# Varying a minibinder against a Rad52/22 family protein

The target is a bacterial Rad52/22 family double-strand break repair protein.

Target sequence: MSDETDLARLRDPFAPADIEWRVQTAGEKNGKPWARVLAYVTNRAIMERFDEVVGPENWQNVYKEGPAGGVVCGLSVRVQRADGTADWVTKWDGAENTDVEPVKGGLSNAMKRAAVQWGIGRYLYDLEEGWANVTENGRFSAKTKDGKWFKWEPPALPEWATPKPRPATAEQMERIEALLARIADEKVTSIVRKRIAGGLTAPAADEALRYLETRAA

Starting binder sequence: SRFRRFDRFDDDFDEDFDFDDLTLEDLVRLLRSFGLRGLRSSDLDVLNYRYYRGVNIVIIRIKDFQVLIRYRDGRIRVYRKPGEDYNVNEALSF

Predicted structure:
Amino acid sequence: MSDETDLARLRDPFAPADIEWRVQTAGEKNGKPWARVLAYVTNRAIMERFDEVVGPENWQNVYKEGPAGGVVCGLSVRVQRADGTADWVTKWDGAENTDVEPVKGGLSNAMKRAAVQWGIGRYLYDLEEGWANVTENGRFSAKTKDGKWFKWEPPALPEWATPKPRPATAEQMERIEALLARIADEKVTSIVRKRIAGGLTAPAADEALRYLETRAA
Amino acid sequence: SRFRRFDRFDDDFDEDFDFDDLTLEDLVRLLRSFGLRGLRSSDLDVLNYRYYRGVNIVIIRIKDFQVLIRYRDGRIRVYRKPGEDYNVNEALSF
């Protein structure tokens, strides 16, 4: 563990599998169901993000009954100061911001809200309105106000709201350059060099290595 | 285990328990099904709610003892730890 825990990583986007979509409002127009949906980070993903970024021993959670009988969550993180001492910083949420949907006894929802105070999932608030893709083969079910059931799939997340692949490592790039130097076929090398110029990710670098290795034999 | 397990007493318990959408009312309903009758939401101090390596836990103080709720692979187990505070890392590990 280093002195350089980077809390900014808490704000990083999550993979679609870590995003749960919930129906905010559902209705019917011309006999066809529709639903407006919202994206949330799953509680498991929140907890895994804290474990990864700060370590399992360096965060904790606590719950209190809120003013209206709901639940507030405190998320504490151990923060190391420049002088070598450590302080626990706690950020609270859960009961304060919803007169329409109060957090009444919701441990999971309180944690999700408190996690936003630490930056986790905050970018989801910048999404445009999400609409369910109503389909007979949908994984999810919902009901209109009049009781009509329908199935749906979540909308796609925009590219800016998905994780970025890591850049190619120096080792990957050294191996790619070594192979490029051994290959005379300019059709092969120009393809790979164009991809390098466009910014090679670690997965794409592995693909390039496999491609070049078969051609350098 | 360092915890003494509760036996389940309520065969009518609705198995719609979801650790990803958990409320105090869910905890009360579950614990009542394990014999803690008369329990109210105000009786519960939730001390921890964690997930690690496929295990969910909730640690709750009820008056003078702690309860560990542990969920893995669709199975819920409920334990009582008389007289001592519960260790989070130990509960997550086992």

All structures and binding outcomes here come from computation, and none has been measured.

## 1. L27R

What happens when L27R puts arginine in the binder's first helix? Predicted affinity falls sharply against the starting design, which remains our baseline. Leucine rests against target L107, whereas the variant has no reliable bound structure. A charged side chain probably suits this nonpolar contact poorly.

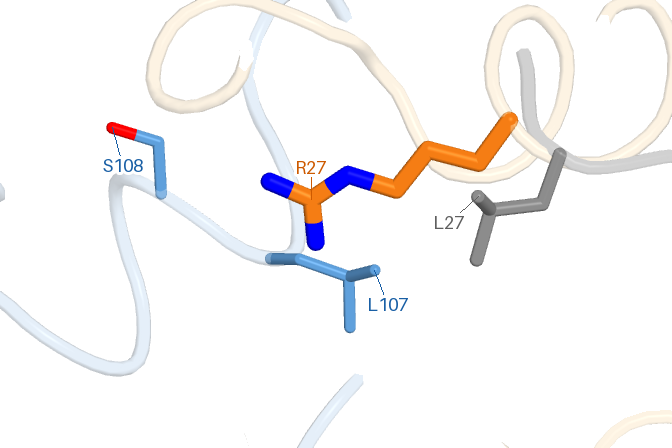
L27R near target L107 and S108, with the old side chain gray, the new one orange and target residues blue. Dashes in these pictures mark polar contacts in a single prediction; the discussion ignores those that don't recur across predictions.

## 2. N48P/Y51S

How does the binder's second strand take N48P/Y51S? The variant is a far poorer predicted binder and cannot be placed with confidence. In the baseline, N48 grazes target N61, and Y51 lies against target R44, M47 and E48. Proline removes a backbone hydrogen-bond donor and serine gives up a broad ring, so either could be responsible.

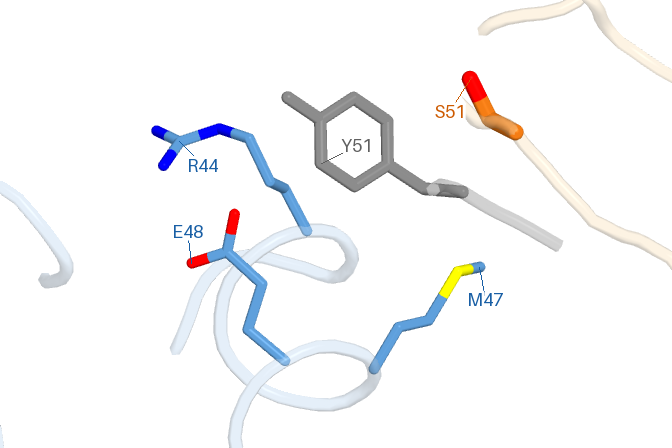
Y51S beside target R44, M47 and E48.

## 3. R50T/Y51E

And R50T/Y51E, on the same strand? The predicted effect is negative. R50 forms a salt bridge with target D51, hydrogen-bonds to the backbone of target P56 and leans on target W59. Threonine only brushes target M47, while glutamate keeps just a trace of the tyrosine's packing. Both losses may contribute.

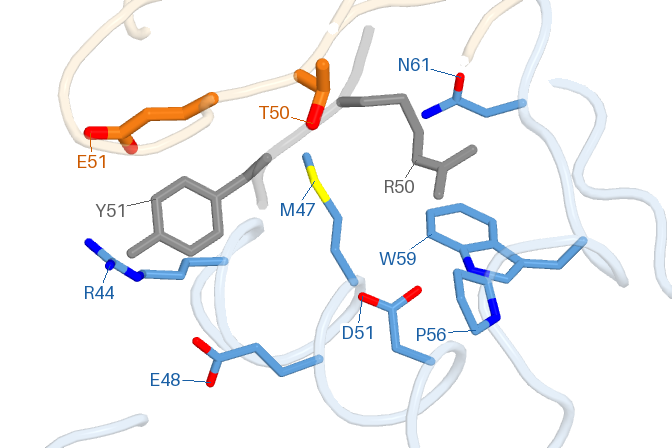
R50T/Y51E with target R44, M47, D51, P56 and W59.

## 4. D21F/L22F

What do the phenylalanines of D21F/L22F do in the loop before the first helix? They are predicted to weaken binding greatly, leaving no dependable pose. Baseline D21 pairs with target R22, while L22 hydrogen-bonds through its backbone to target L107 and S108. Lost charge or added bulk could unsettle this loop.

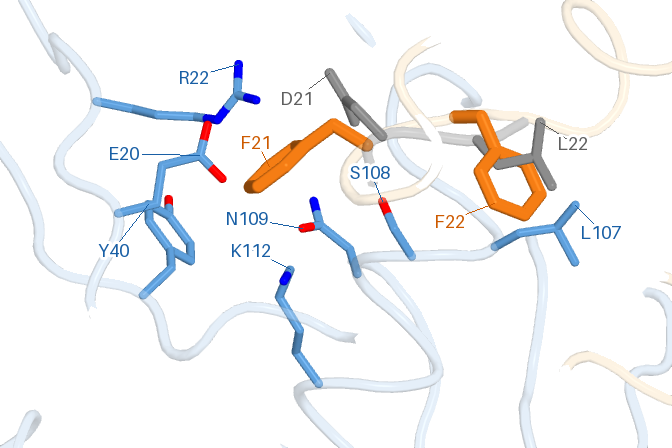
D21F/L22F near target R22, L107 and S108.

## 5. R50I

Suppose the only mutation is R50I: what follows? Predicted affinity is much lower, and the binder's placement becomes uncertain. Isoleucine has neither the charge to pair with target D51 nor a side-chain donor for the backbone of target P56, which suggests that arginine's polar end matters.

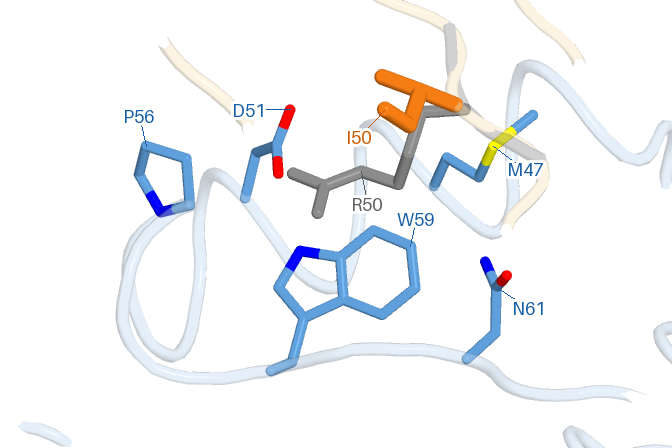
R50I with target D51, P56 and W59.

## 6. N48K

What about N48K, exchanging one polar strand residue for another? The predicted effect is strongly negative, and no trustworthy complex emerges. Asparagine's faint contact with target N61 does not explain so large a drop. A lightly engaged side chain is not necessarily free to vary.

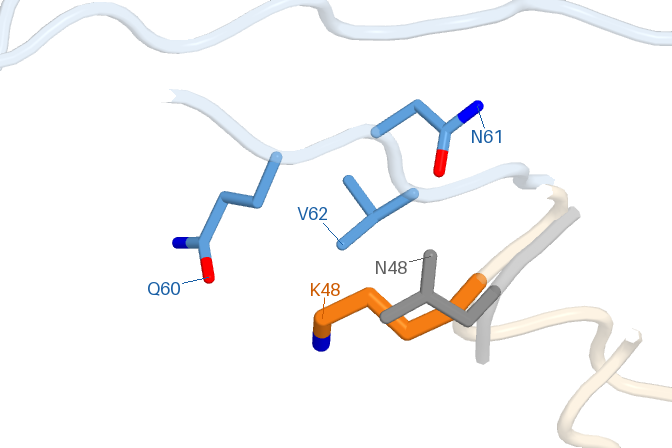
N48K alongside target Q60, N61 and V62.

## 7. V46R

How does V46R fare, earlier in that strand? Predicted affinity falls steeply. Valine nestles against target Y63 and L107, and with arginine the binding geometry is unresolved. A long, charged side chain is plausibly hard to accommodate on that hydrophobic patch.

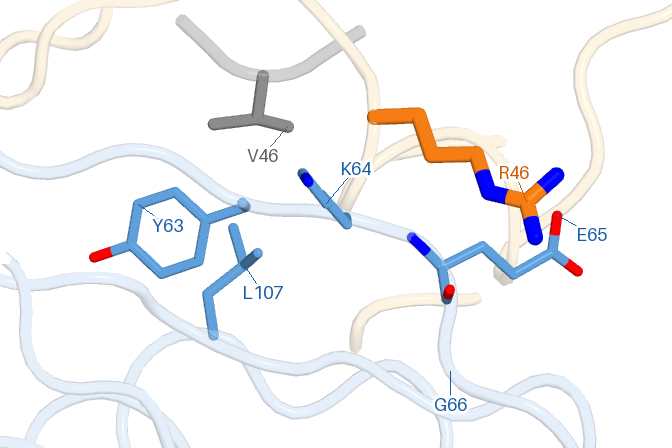
V46R laid onto the earlier design's pose, near target Y63, K64, E65 and L107.

## 8. D20Y

What would you expect from D20Y, in the loop before the first helix? This variant is a better predicted binder and becomes the baseline. Aspartate's salt bridge to target R44 disappears, and tyrosine merely skims target S108.

Elsewhere, binder L24, S41 and S42 gain contacts with target E65, while binder L22 loses its hydrogen bonds to target S108 and binder L27 leaves target L107. The benefit may come from this rearrangement more than from the ring itself.

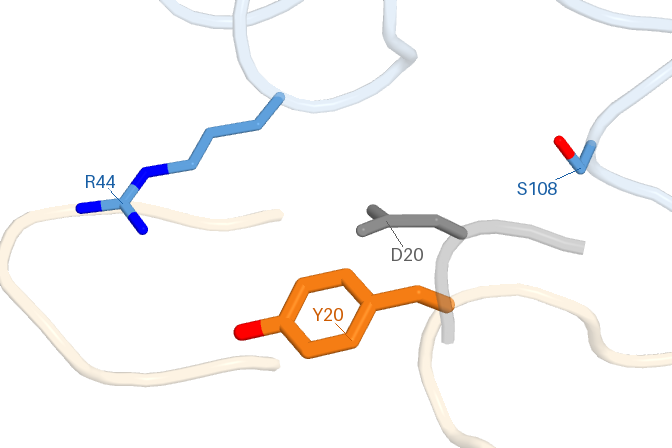
D20Y with target R44 and S108.

## 9. V46S

Where does the small, polar side chain of V46S lead? It gives a much poorer predicted binder with no settled pose. Baseline valine both packs against target Y63 and pairs with its backbone. Since serine and arginine both fare badly, the position seems to need a compact, nonpolar residue that favors a strand.

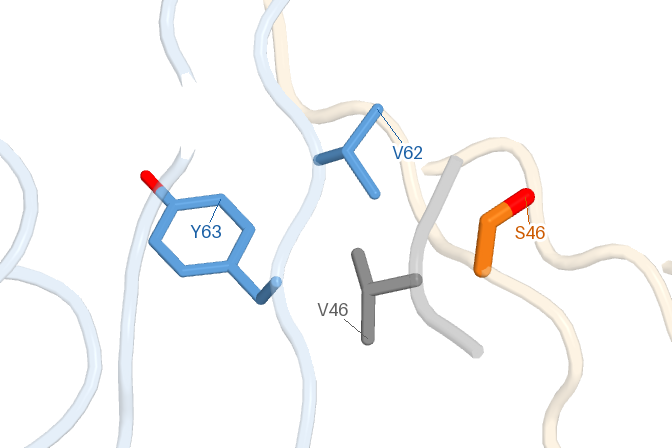
V46S beside target V62 and Y63.

## 10. D45I/V88I

What comes of D45I/V88I, in the second strand and second helix? Predicted affinity rises, and both mutations enter the baseline. Position 45 exchanges light contact with target Y63 and K64 for light contact with target V62 and Y63. V88 has no consistent partner, whereas I88 just reaches target P56 and E57.

Binder L47 gains a backbone hydrogen bond to target Q60 and binder L92 settles against target P56, although binder L22 stops packing against target L107. Isoleucine's preference for strands may help at position 45, but neither mutation can be credited alone.

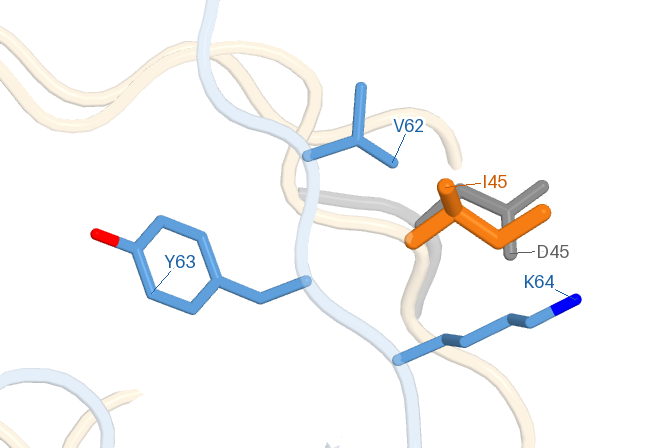
D45I alongside target V62, Y63 and K64.

## 11. Y20D

What if Y20D now restores the loop's aspartate? The predicted effect is positive, so this becomes the baseline. By now Y20 rests on target R44 and hydrogen-bonds to it; aspartate keeps the packing and forms a salt bridge. Charge pairing may be the advantage here, yet tyrosine was preferred before D45I/V88I. The preference apparently depends on the surrounding design, in a way the contacts do not fully explain.

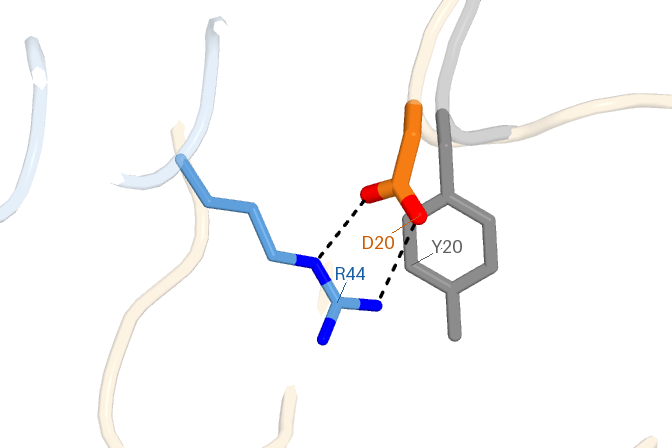
Y20D next to target R44.

## 12. D20N/R50Y

How does D20N/R50Y, replacing charged side chains with neutral ones, compare? Predicted affinity is far lower. N20 hydrogen-bonds to target R44, and Y50 hydrogen-bonds to target D51 while lying against target M47 and W59, but the salt bridges are gone. Binder Y52 and L92 also lose their packing against target P56. Neutral contacts seem poor substitutes here, though each mutation's share is unknown.

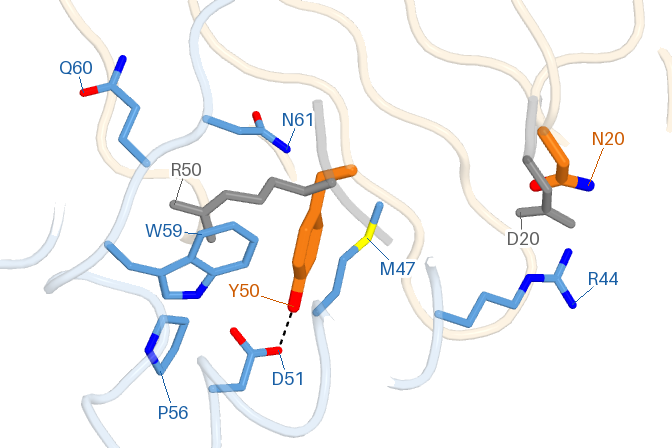
D20N/R50Y with target R44, M47, D51, P56 and W59.

## 13. I45L

Does moving a side-chain branch, with I45L, matter? Predicted affinity is about the same, and the baseline keeps isoleucine. Both residues only graze target V62 and Y63, with leucine also brushing target K64. Such loose contact probably demands no exact shape.

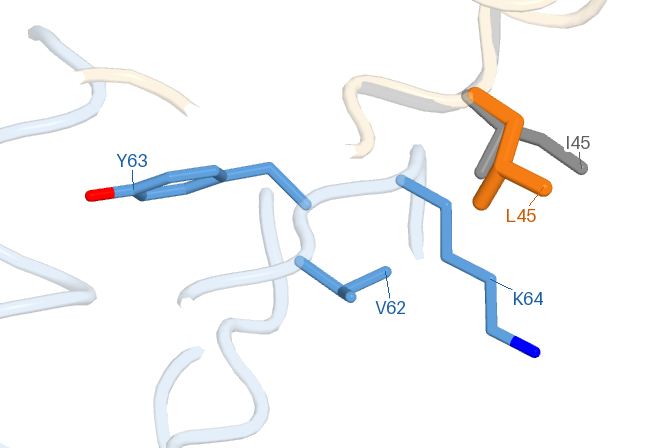
I45L near target V62, Y63 and K64.

## 14. L22F/L44Q

What happens when L22F/L44Q replaces two loop leucines? The pair is predicted to weaken binding severely, and the complex cannot be modelled reliably. Baseline L22 pairs with the backbone of target L107, while L44 lightly touches target Y63 and K64. Both variants containing L22F fare badly, which casts suspicion on it, but neither isolates it.

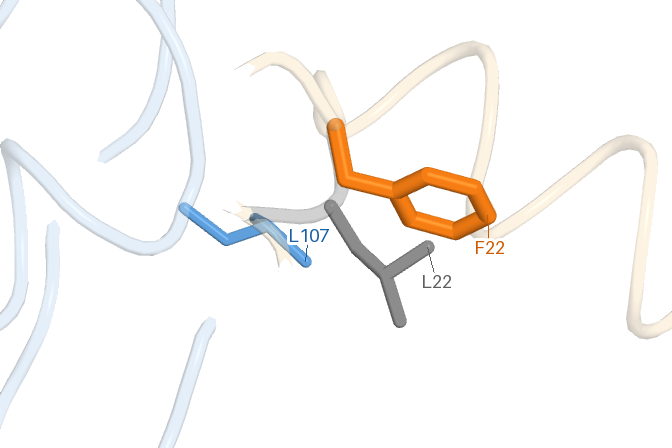
L22F beside target L107.

## 15. Y49H

What does the smaller ring of Y49H do in the second strand? The predicted effect is roughly neutral, and tyrosine stays. Histidine retains the packing against target M47 and Y63 and the backbone hydrogen bond to target N61. It loses the packing against target L107, which therefore appears dispensable at this position.

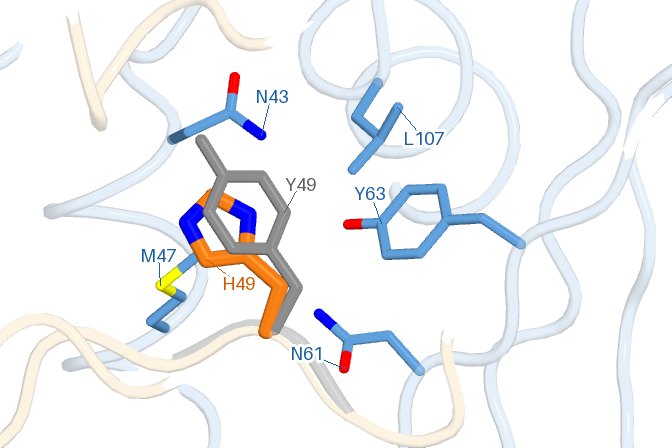
Y49H with target M47, N61, Y63 and L107.

## 16. R50L

And R50L, one residue along? Predicted affinity falls, so the baseline stands. Leucine still leans on target W59 but loses the salt bridge to target D51 and the hydrogen bonds to the backbone of target P56 and W59. Binder L92 also slips off target P56. Nonpolar packing seems to replace only part of arginine's role, though the contacts do not show why isoleucine cost more in the starting design.

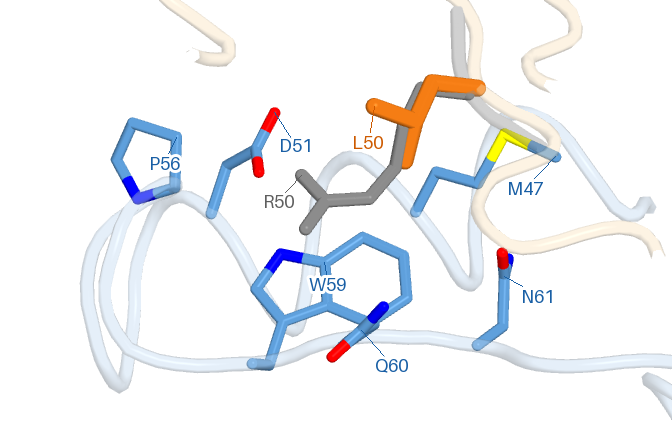
R50L among target D51, P56 and W59.

## What this target wants from a binder

The best design overall is variant 11, a far better predicted binder than the start. With D20 restored, it differs only by D45I/V88I.

Final sequence: SRFRRFDRFDDDFDEDFDFDDLTLEDLVRLLRSFGLRGLRSSDLIVLNYRYYRGVNIVIIRIKDFQVLIRYRDGRIRVYRKPGEDYNINEALSF

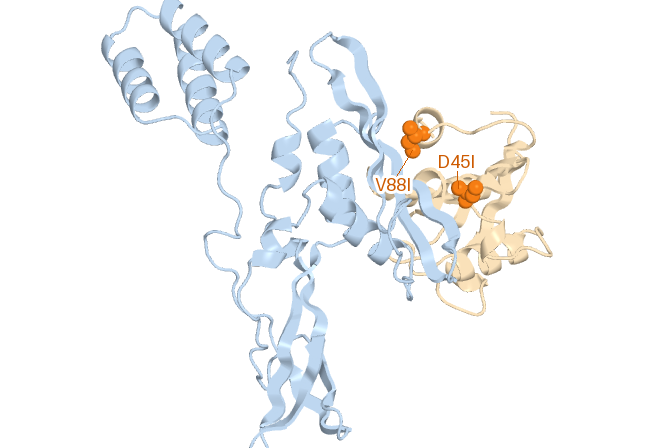
The final complex, with the target pale blue, the binder pale orange and side chains that differ from the start as orange spheres.

The predictions favor a binder strand whose backbone pairs with target N61 and Y63. Along it, they prefer compact, nonpolar valine at 46, asparagine at 48, a ring at 49 (tyrosine or histidine) and arginine at 50, which combines charge pairing, hydrogen bonding and packing. Binder Y51 and Y52 extend the interface over target R44, D51 and P56. Isoleucines at 45 and 88 are favored together, with leucine serving about equally at 45.

Away from the strand, binder L22, T23 and L24 meet target G105 through L107, and binder S41 and S42 hydrogen-bond to target E65. In the final setting, the predictions prefer aspartate at 20, opposite target R44.

They disfavor arginine at binder position 27, arginine or serine at 46, lysine at 48 and every tested replacement of R50. Changes to binder D21, L22, L44 and Y51, and proline at 48, also look risky, although that evidence comes only from paired mutations.